# Antibody substitutions at a charged site on a Trichonephila gag domain

A surface that mixes acidic and basic side chains with small nonpolar patches poses a chemical dilemma: a binder must cover the patches without burying a charge unpaired. The site studied here, on a retrotransposon gag domain-containing protein from Trichonephila, was of this kind, and the binder was an antibody Fv. All structures and binding changes described below were computed predictions, not experimental observations.

Target sequence: MPIQNFLDHFENICNSFEITEKQKIIFLTKLVSGPIATFIKSNPIPRSFPEFKLNLVREFGTQINPAEIHFQLAKTEKTSKETHIKYFYRMQDIASRINLEEEAEKFYIIKGLKEDRAIEMQLKSSIDI

Starting design: VH: EVQLVESGGGLVQPGRSLRLSCTASGFTFSDSDMSWVRQAPGKGLEWVAEINDPDLNYHTEYAESVKGRFTISRDDSKSIVYLQMNSLRTEDTALYYCTRVVERQVKTTGTSSFTTMVWGKGTTVTVSS VL: DIQMTQSPSSVSASVGDRVTITCRASQSVSSFLNWYQQKPGKAPKLLIYAASNLESGVPSRFSGSGSGTDFTLTISSLQPEDFASYFCQQMFSYPDTFGGGTKVEME

The two are predicted to dock like this:
Amino acid sequence: MPIQNFLDHFENICNSFEITEKQKIIFLTKLVSGPIATFIKSNPIPRSFPEFKLNLVREFGTQINPAEIHFQLAKTEKTSKETHIKYFYRMQDIASRINLEEEAEKFYIIKGLKEDRAIEMQLKSSIDI
Amino acid sequence: EVQLVESGGGLVQPGRSLRLSCTASGFTFSDSDMSWVRQAPGKGLEWVAEINDPDLNYHTEYAESVKGRFTISRDDSKSIVYLQMNSLRTEDTALYYCTRVVERQVKTTGTSSFTTMVWGKGTTVTVSS
Amino acid sequence: DIQMTQSPSSVSASVGDRVTITCRASQSVSSFLNWYQQKPGKAPKLLIYAASNLESGVPSRFSGSGSGTDFTLTISSLQPEDFASYFCQQMFSYPDTFGGGTKVEME
């Protein structure tokens, strides 16, 4: 998930509970780990959550690795609890983070359906978006 | 009605100490961040210090001009915020305002909160020989 | 630190005039910009928060606009009680900083 989408979702939850700007900063600081936590600790405490978001997006938002997106697509499968349409939209959301060829996107979607091999081959030959 | 009443100002020689008090009423003191802002004669406003509520473990922030010399603190049982001013200098001469930091949620996006201040009338500190 | 440059420093105006005051931030403050009114010997009073939101009880002749770096406070038709000083404040980044103020006085 892009850091921008995560931070926006976190902020929306905080606002529904009337969390102060300072509390948003402290709660997010406790939720994160690794390089993000190290960055936060080595920088001044931000005044506002939008300032915090700006700093984090500036530092980590350009670190979308296409190989990681391809890896994520390769590992993502349809669950029995979601519809085919919900699964397609979820896969399209992941794929939209990079500029993916149509045939590559089809490949990942079909692979993640986990249908039997005959159906998979038929779908690959039949899907024309 | 929100009321903030500052006291403890006066005339003091350079190098001496002074403690300002701000008595708060008309709101839940323990839910609010409190701050001090000063205005030197004929000059603009300068933020001085802020102390968070107890849920944030009374975290404090200071302007560089006062860091190491001033200490903000609060007594939630008495609804009082303090500013201990040590090693006073002539440039600390100002009208000192106590402020309450107040959160506002903006309806237009449904995703953001913003901060504002409610101000006391101030107490005058004069540092001169 | 974010510097707030407010202009004009003063304005002479008559009742009924439109008054415009501007603030410019040295870097973006998003919409974290407030406007206050202060009369001599009185506490500052909030007029506008989050750049454009009118505080409860403030007359609708006051309005705010802008985002990022450029902000405007407008009094559409000046009233006798509006002769006062006005200042902007950013709360986007520590330290909180203020415009230099604008004194609105009777012509």

Numbering is sequential along each chain; binder residues carry the prefix VH or VL, and the rest belong to the target. In the starting model, VH Glu50 and VL Asp96 formed salt bridges with Arg47, VL aromatics lay along the stretch from Pro46 to Glu51, and CDR-H3 met Thr20 and Glu21. Each candidate was built from and compared with the reference, the best design up to that point.

## VH Thr111 to Ser

Changing VH Thr111 to Ser left predicted affinity about the same. This CDR-H3 threonine had only grazed Glu11 and Asn15, whereas serine hydrogen-bonded to Glu21. The new bond may merely have replaced one to water, and the starting design remained the reference.

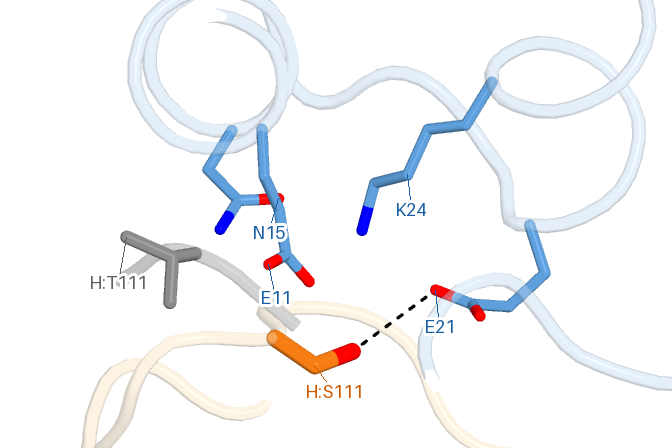
VH Thr111 to Ser near Glu11, Asn15, Glu21 and Lys24, with the old side chain overlaid in gray, the new one in orange and target residues in blue. The close-ups each come from a single predicted structure, whose polar contacts are dashed; the description keeps to bonds found in a majority of the models.

## VH Asp53 to Tyr and VL Tyr94 to Trp

A candidate combining VH Asp53 to Tyr with VL Tyr94 to Trp ranked level with the reference and was not kept. In CDR-H2, the aspartate had lacked a stable partner, and tyrosine only brushed Gln23. In CDR-L3, tryptophan retained packing against Arg47 but not Pro46, while elsewhere VH Thr111 settled against Asn15. Opposing effects could have cancelled.

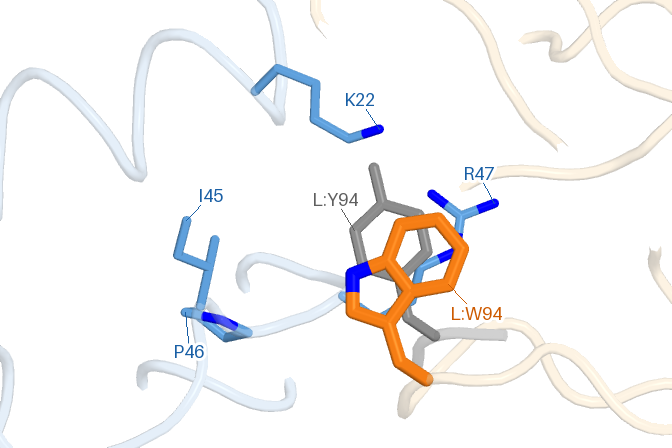
VL Tyr94 to Trp, with target Lys22, Ile45, Pro46 and Arg47.

## VH Glu103 to Lys

With VH Glu103 to Lys, the antibody was predicted to bind far worse. The CDR-H3 glutamate had rested against Thr20 and hydrogen-bonded to the backbone of Glu21. The lysine variant could not be placed reliably, so any explanation is tentative, but an ammonium group cannot accept a hydrogen bond as a carboxylate does.

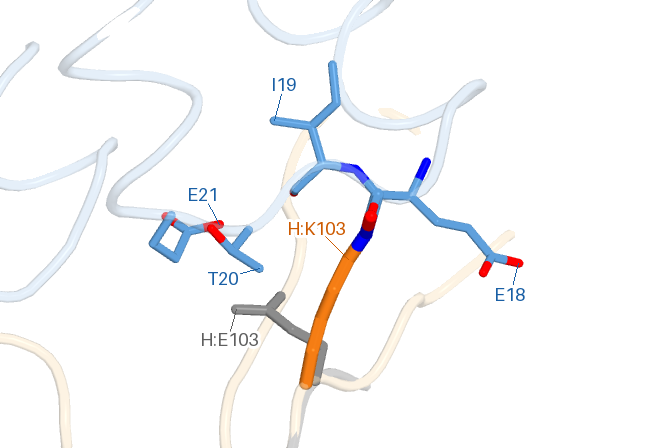
VH Glu103 to Lys, with target Glu18, Ile19, Thr20 and Glu21.

## VH Thr111 to Tyr

The predicted effect of VH Thr111 to Tyr was neutral. The ring packed against Asn15, which threonine had scarcely reached, yet the closer contact brought no advantage, and threonine stayed.

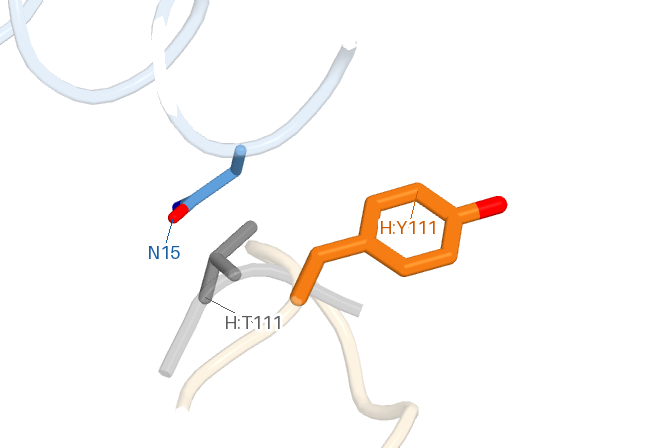
VH Thr111 to Tyr, overlaid beside target Asn15.

## VH Asn52 to Tyr

Substituting VH Asn52 to Tyr was expected neither to help nor to hurt. In CDR-H2, asparagine had skimmed Lys22, and tyrosine extended this light contact to Ile45 and Pro46. VH Leu56 gained packing with Ile45, as did VH Ser113 with Thr20, but the reference stood.

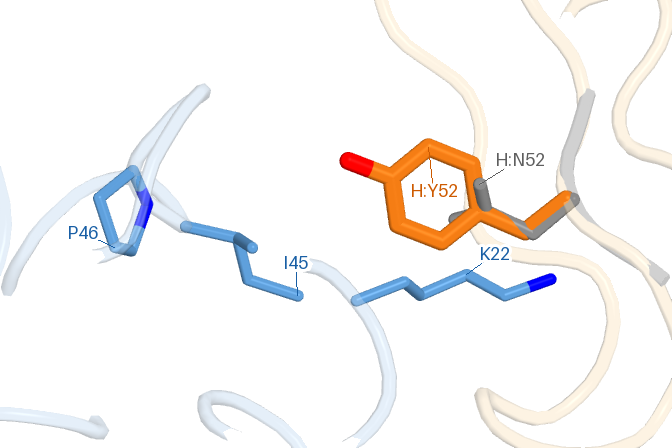
VH Asn52 to Tyr, overlaid beside target Lys22, Ile45 and Pro46.

## VH Ser113 to Arg

The candidate carrying VH Ser113 to Arg ranked worse. The CDR-H3 serine had sat at the fringe of Ile19, Glu21 and Lys24. Arginine pressed against Glu21, while VL Phe32 lost its own contact with that residue and VL Phe92 lost its backbone hydrogen bond to Ser48. The longer side chain may have crowded VL away from its partners.

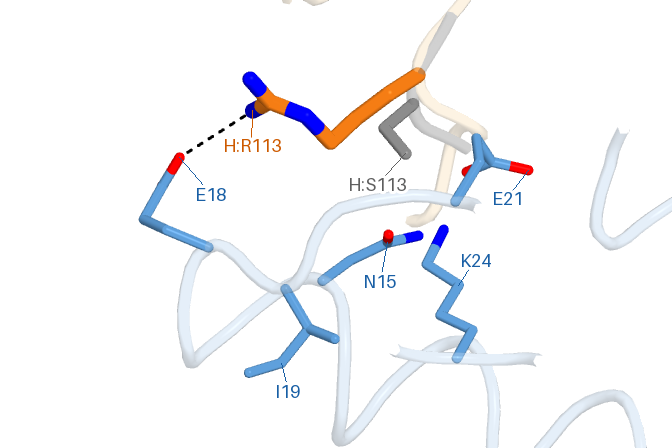
VH Ser113 to Arg, with target Asn15, Glu18, Ile19, Glu21 and Lys24.

## VL Phe92 to Glu

Predicted affinity was far lower for VL Phe92 to Glu. This CDR-L3 phenylalanine had covered Pro50 and Glu51 while its backbone bonded to Ser48. No trustworthy arrangement emerged for glutamate. Plausibly, it both removed a ring suited to proline's nonpolar face and brought a negative charge close to Glu51.

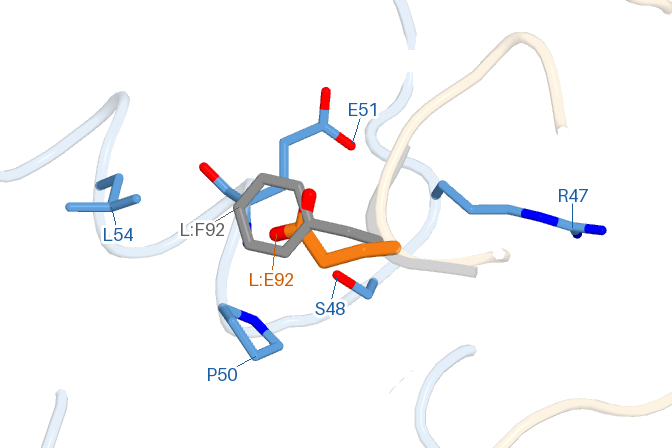
VL Phe92 to Glu, with target Arg47, Ser48, Pro50, Glu51 and Leu54.

## VL Tyr94 to Asn

The substitution VL Tyr94 to Asn had a strongly negative predicted effect. Tyrosine had lain against Pro46 and Arg47, whereas the geometry with asparagine was too uncertain to interpret. A short amide probably could not replace the broad ring face offered to those two residues.

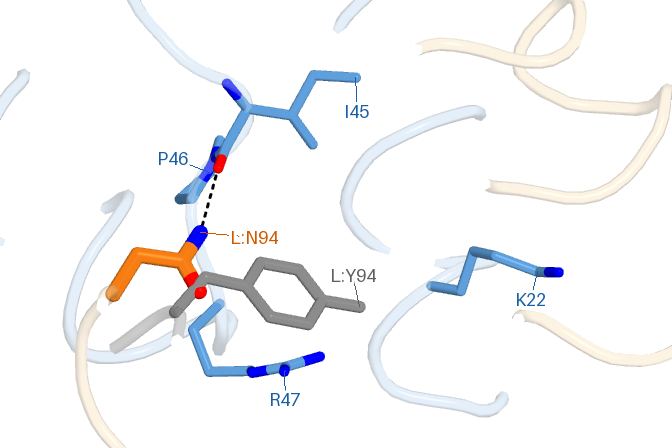
VL Tyr94 to Asn, with target Lys22, Ile45, Pro46 and Arg47.

## VH Gln105 to Ile

The candidate with VH Gln105 to Ile was predicted to bind better and became the reference. The CDR-H3 glutamine had made only glancing contact with Asn15 and Glu18. Isoleucine packed against Glu18, presumably using the methylene groups that even a charged residue offers. VH Asp53 also gained packing with Lys22, and VH Ser113 with Thr20, suggesting a closer fit beyond the substituted position.

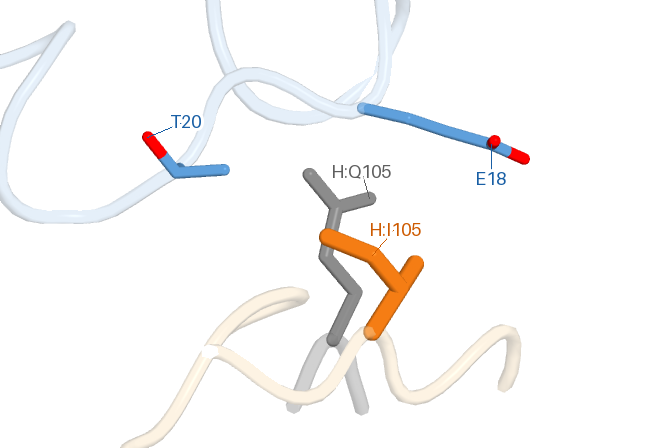
VH Gln105 to Ile, overlaid beside target Glu18 and Thr20.

## VL Ser30 to Glu

Introducing VL Ser30 to Glu made no appreciable difference to predicted binding. In CDR-L1, glutamate leaned on Pro50, which serine had hardly touched. VH Thr111 also gained a hydrogen bond to the Asn15 backbone and packing with Glu18. These additions did not account for the flat result, and serine was retained.

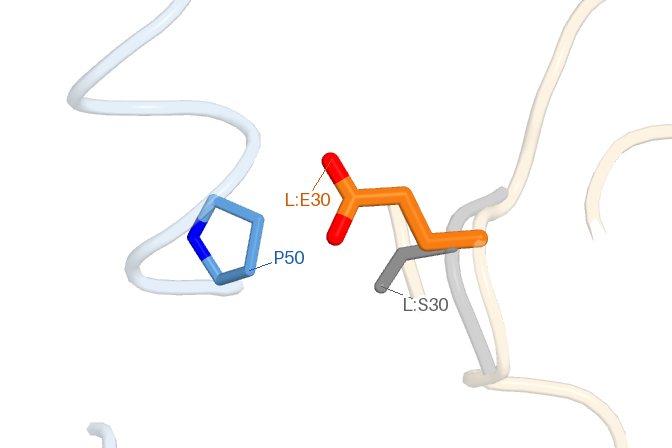
VL Ser30 to Glu, with target Pro50.

## VH Thr111 to Ser

Made on the reference containing VH Ile105, VH Thr111 to Ser ranked about the same and was set aside. A backbone hydrogen bond to Asn15 replaced faint contacts with Glu11, Asn15, Glu21 and Lys24. With serine and tyrosine both tolerated, the position appeared permissive.

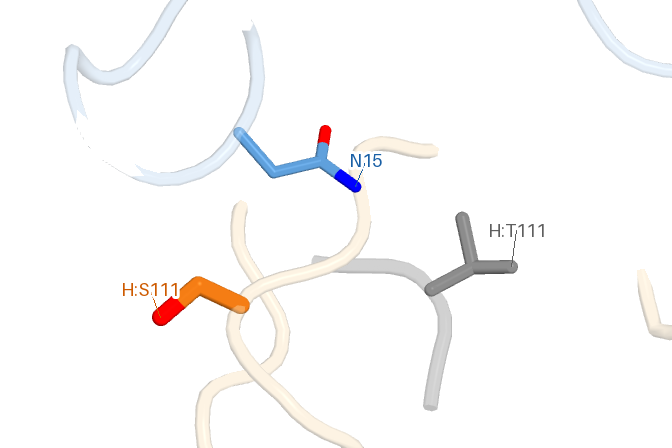
VH Thr111 to Ser, overlaid beside target Asn15.

## VH Asp53 to Glu

Lengthening VH Asp53 to Glu was expected to hurt binding. Both acids packed against Lys22 and formed a salt bridge with it. Elsewhere, VH Ile105 gained packing with Thr20 and VH Thr111 with Glu18, but VH Ser113 lost a hydrogen bond to Lys24. The local contacts did not explain the decline, although the extra methylene may have shifted the wider interface.

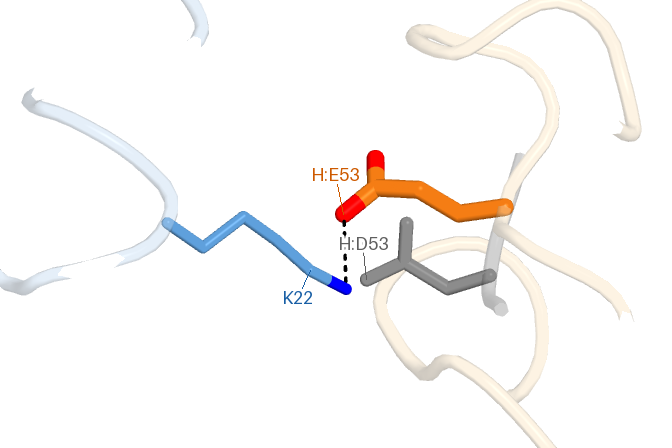
VH Asp53 to Glu, with target Lys22.

## VL Tyr94 to Trp

Tried alone, VL Tyr94 to Trp ranked far worse. In this reference, tyrosine had packed against Pro46 and Arg47 and hydrogen-bonded to the latter. Tryptophan kept only the Arg47 packing and bonded instead to the Ile45 backbone. VH Asp53 lost its packing with Lys22, and VH Ser113 its bond to Lys24. Since tryptophan had been tolerated in the earlier pair, its cost apparently depended on the surrounding sequence.

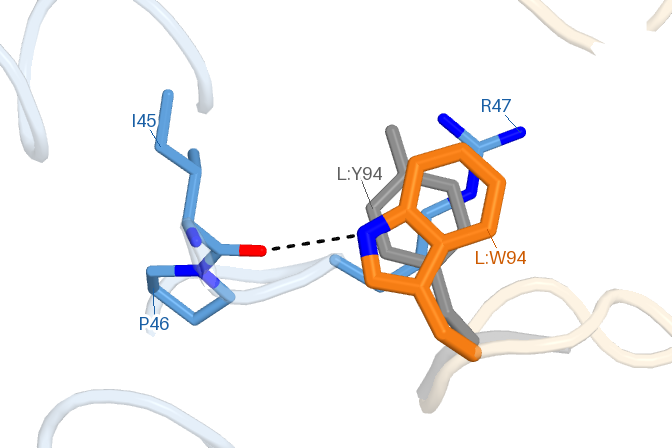
VL Tyr94 to Trp, with target Ile45, Pro46 and Arg47.

## VH Asp31 to Asn and VH Ser112 to Thr

Together, VH Asp31 to Asn and VH Ser112 to Thr lowered predicted affinity. The former, in CDR-H1, left a marginal contact with Lys22 unchanged. In CDR-H3, serine had packed against and hydrogen-bonded to Asn15, whereas threonine only grazed Asn15 and Lys24. Also lost were the salt bridge from VH Lys107 to Glu18, the packing of VH Asp53 with Lys22 and the bond from VH Ser113 to Lys24. Either the missing charge or the added methyl group could have been responsible.

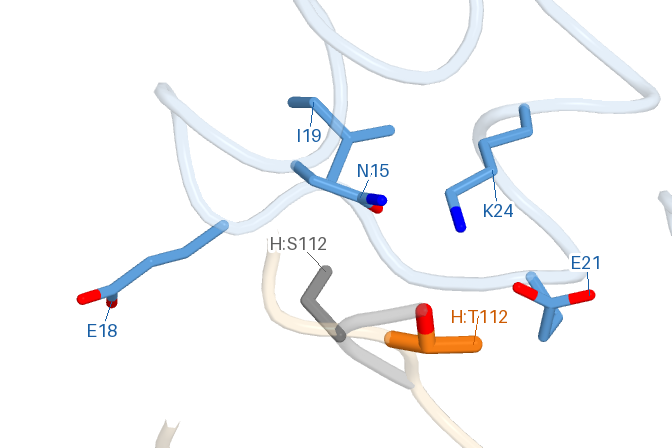
VH Ser112 to Thr, with target Asn15, Glu18, Ile19, Glu21 and Lys24.

## VH Glu103 to Asp and VH Lys107 to Arg

Pairing VH Glu103 to Asp with VH Lys107 to Arg had a positive predicted effect, and both CDR-H3 substitutions were kept. Aspartate still rested on Thr20 but lacked the bond to the Glu21 backbone, and arginine preserved the salt bridge with Glu18. VH Thr115 gained packing with Glu21, while VH Ser113 lost a bond to that residue's backbone.

The contacts gave no clear reason for the gain, and neither substitution could be credited alone. The glutamate's hydrogen bond was nevertheless dispensable here, which suggested that the earlier penalty for lysine at VH position 103 owed more to charge reversal.

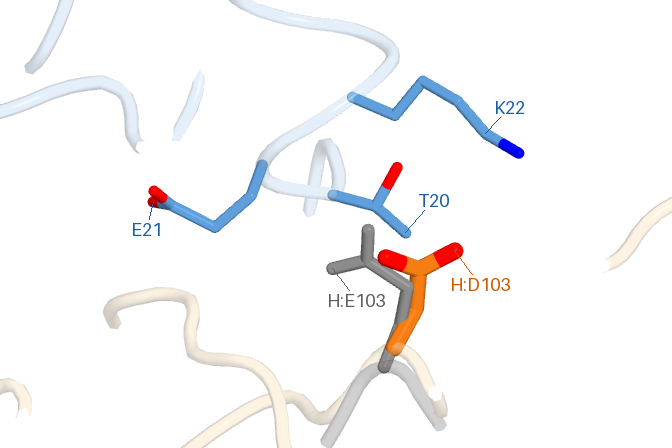
VH Glu103 to Asp, with target Thr20, Glu21 and Lys22.

## The resulting design and the demands of the site

The best design carried VH Glu103 to Asp, VH Gln105 to Ile and VH Lys107 to Arg. It was predicted to bind far better than the starting antibody, and its interface was modelled with confidence.

Final design: VH: EVQLVESGGGLVQPGRSLRLSCTASGFTFSDSDMSWVRQAPGKGLEWVAEINDPDLNYHTEYAESVKGRFTISRDDSKSIVYLQMNSLRTEDTALYYCTRVVDRIVRTTGTSSFTTMVWGKGTTVTVSS VL: DIQMTQSPSSVSASVGDRVTITCRASQSVSSFLNWYQQKPGKAPKLLIYAASNLESGVPSRFSGSGSGTDFTLTISSLQPEDFASYFCQQMFSYPDTFGGGTKVEME

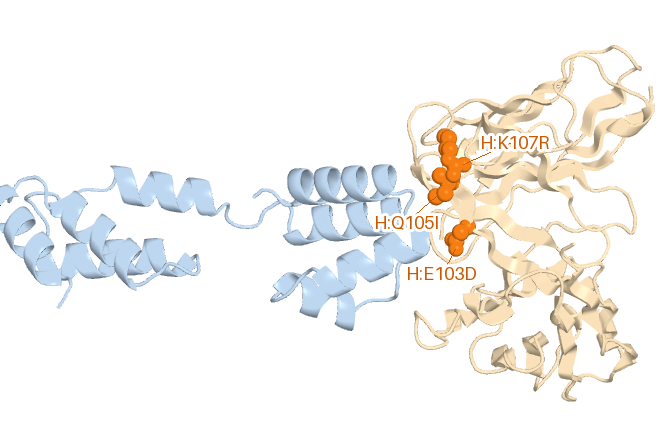
The final complex, with the target in pale blue, the binder in pale orange and side chains that differ from the start as orange spheres.

The predictions favored aromatic rings over the target's prolines, specifically VL Phe92 at Pro50 and VL Tyr94 at Pro46 and Arg47. In CDR-H3, they favored an acid at VH 103 beside Thr20, with nonpolar isoleucine at VH 105 and a base at VH 107 sharing Glu18. Small serine was preferred to arginine at VH 113, and aspartate to glutamate at VH 53, opposite Lys22. The salt bridges from VH Glu50 and VL Asp96 to Arg47 remained in the final model, although neither position was varied.

The changes to avoid, on these predictions, were charge reversal at VH 103, added bulk at VH 113 and polar replacements for either CDR-L3 ring; even tryptophan at VL 94 was risky. Extra contacts at VH 52, VH 111 and VL 30 brought no clear predicted benefit. The site appeared to reward closer CDR-H3 packing that left the existing rings and charge pairs in place.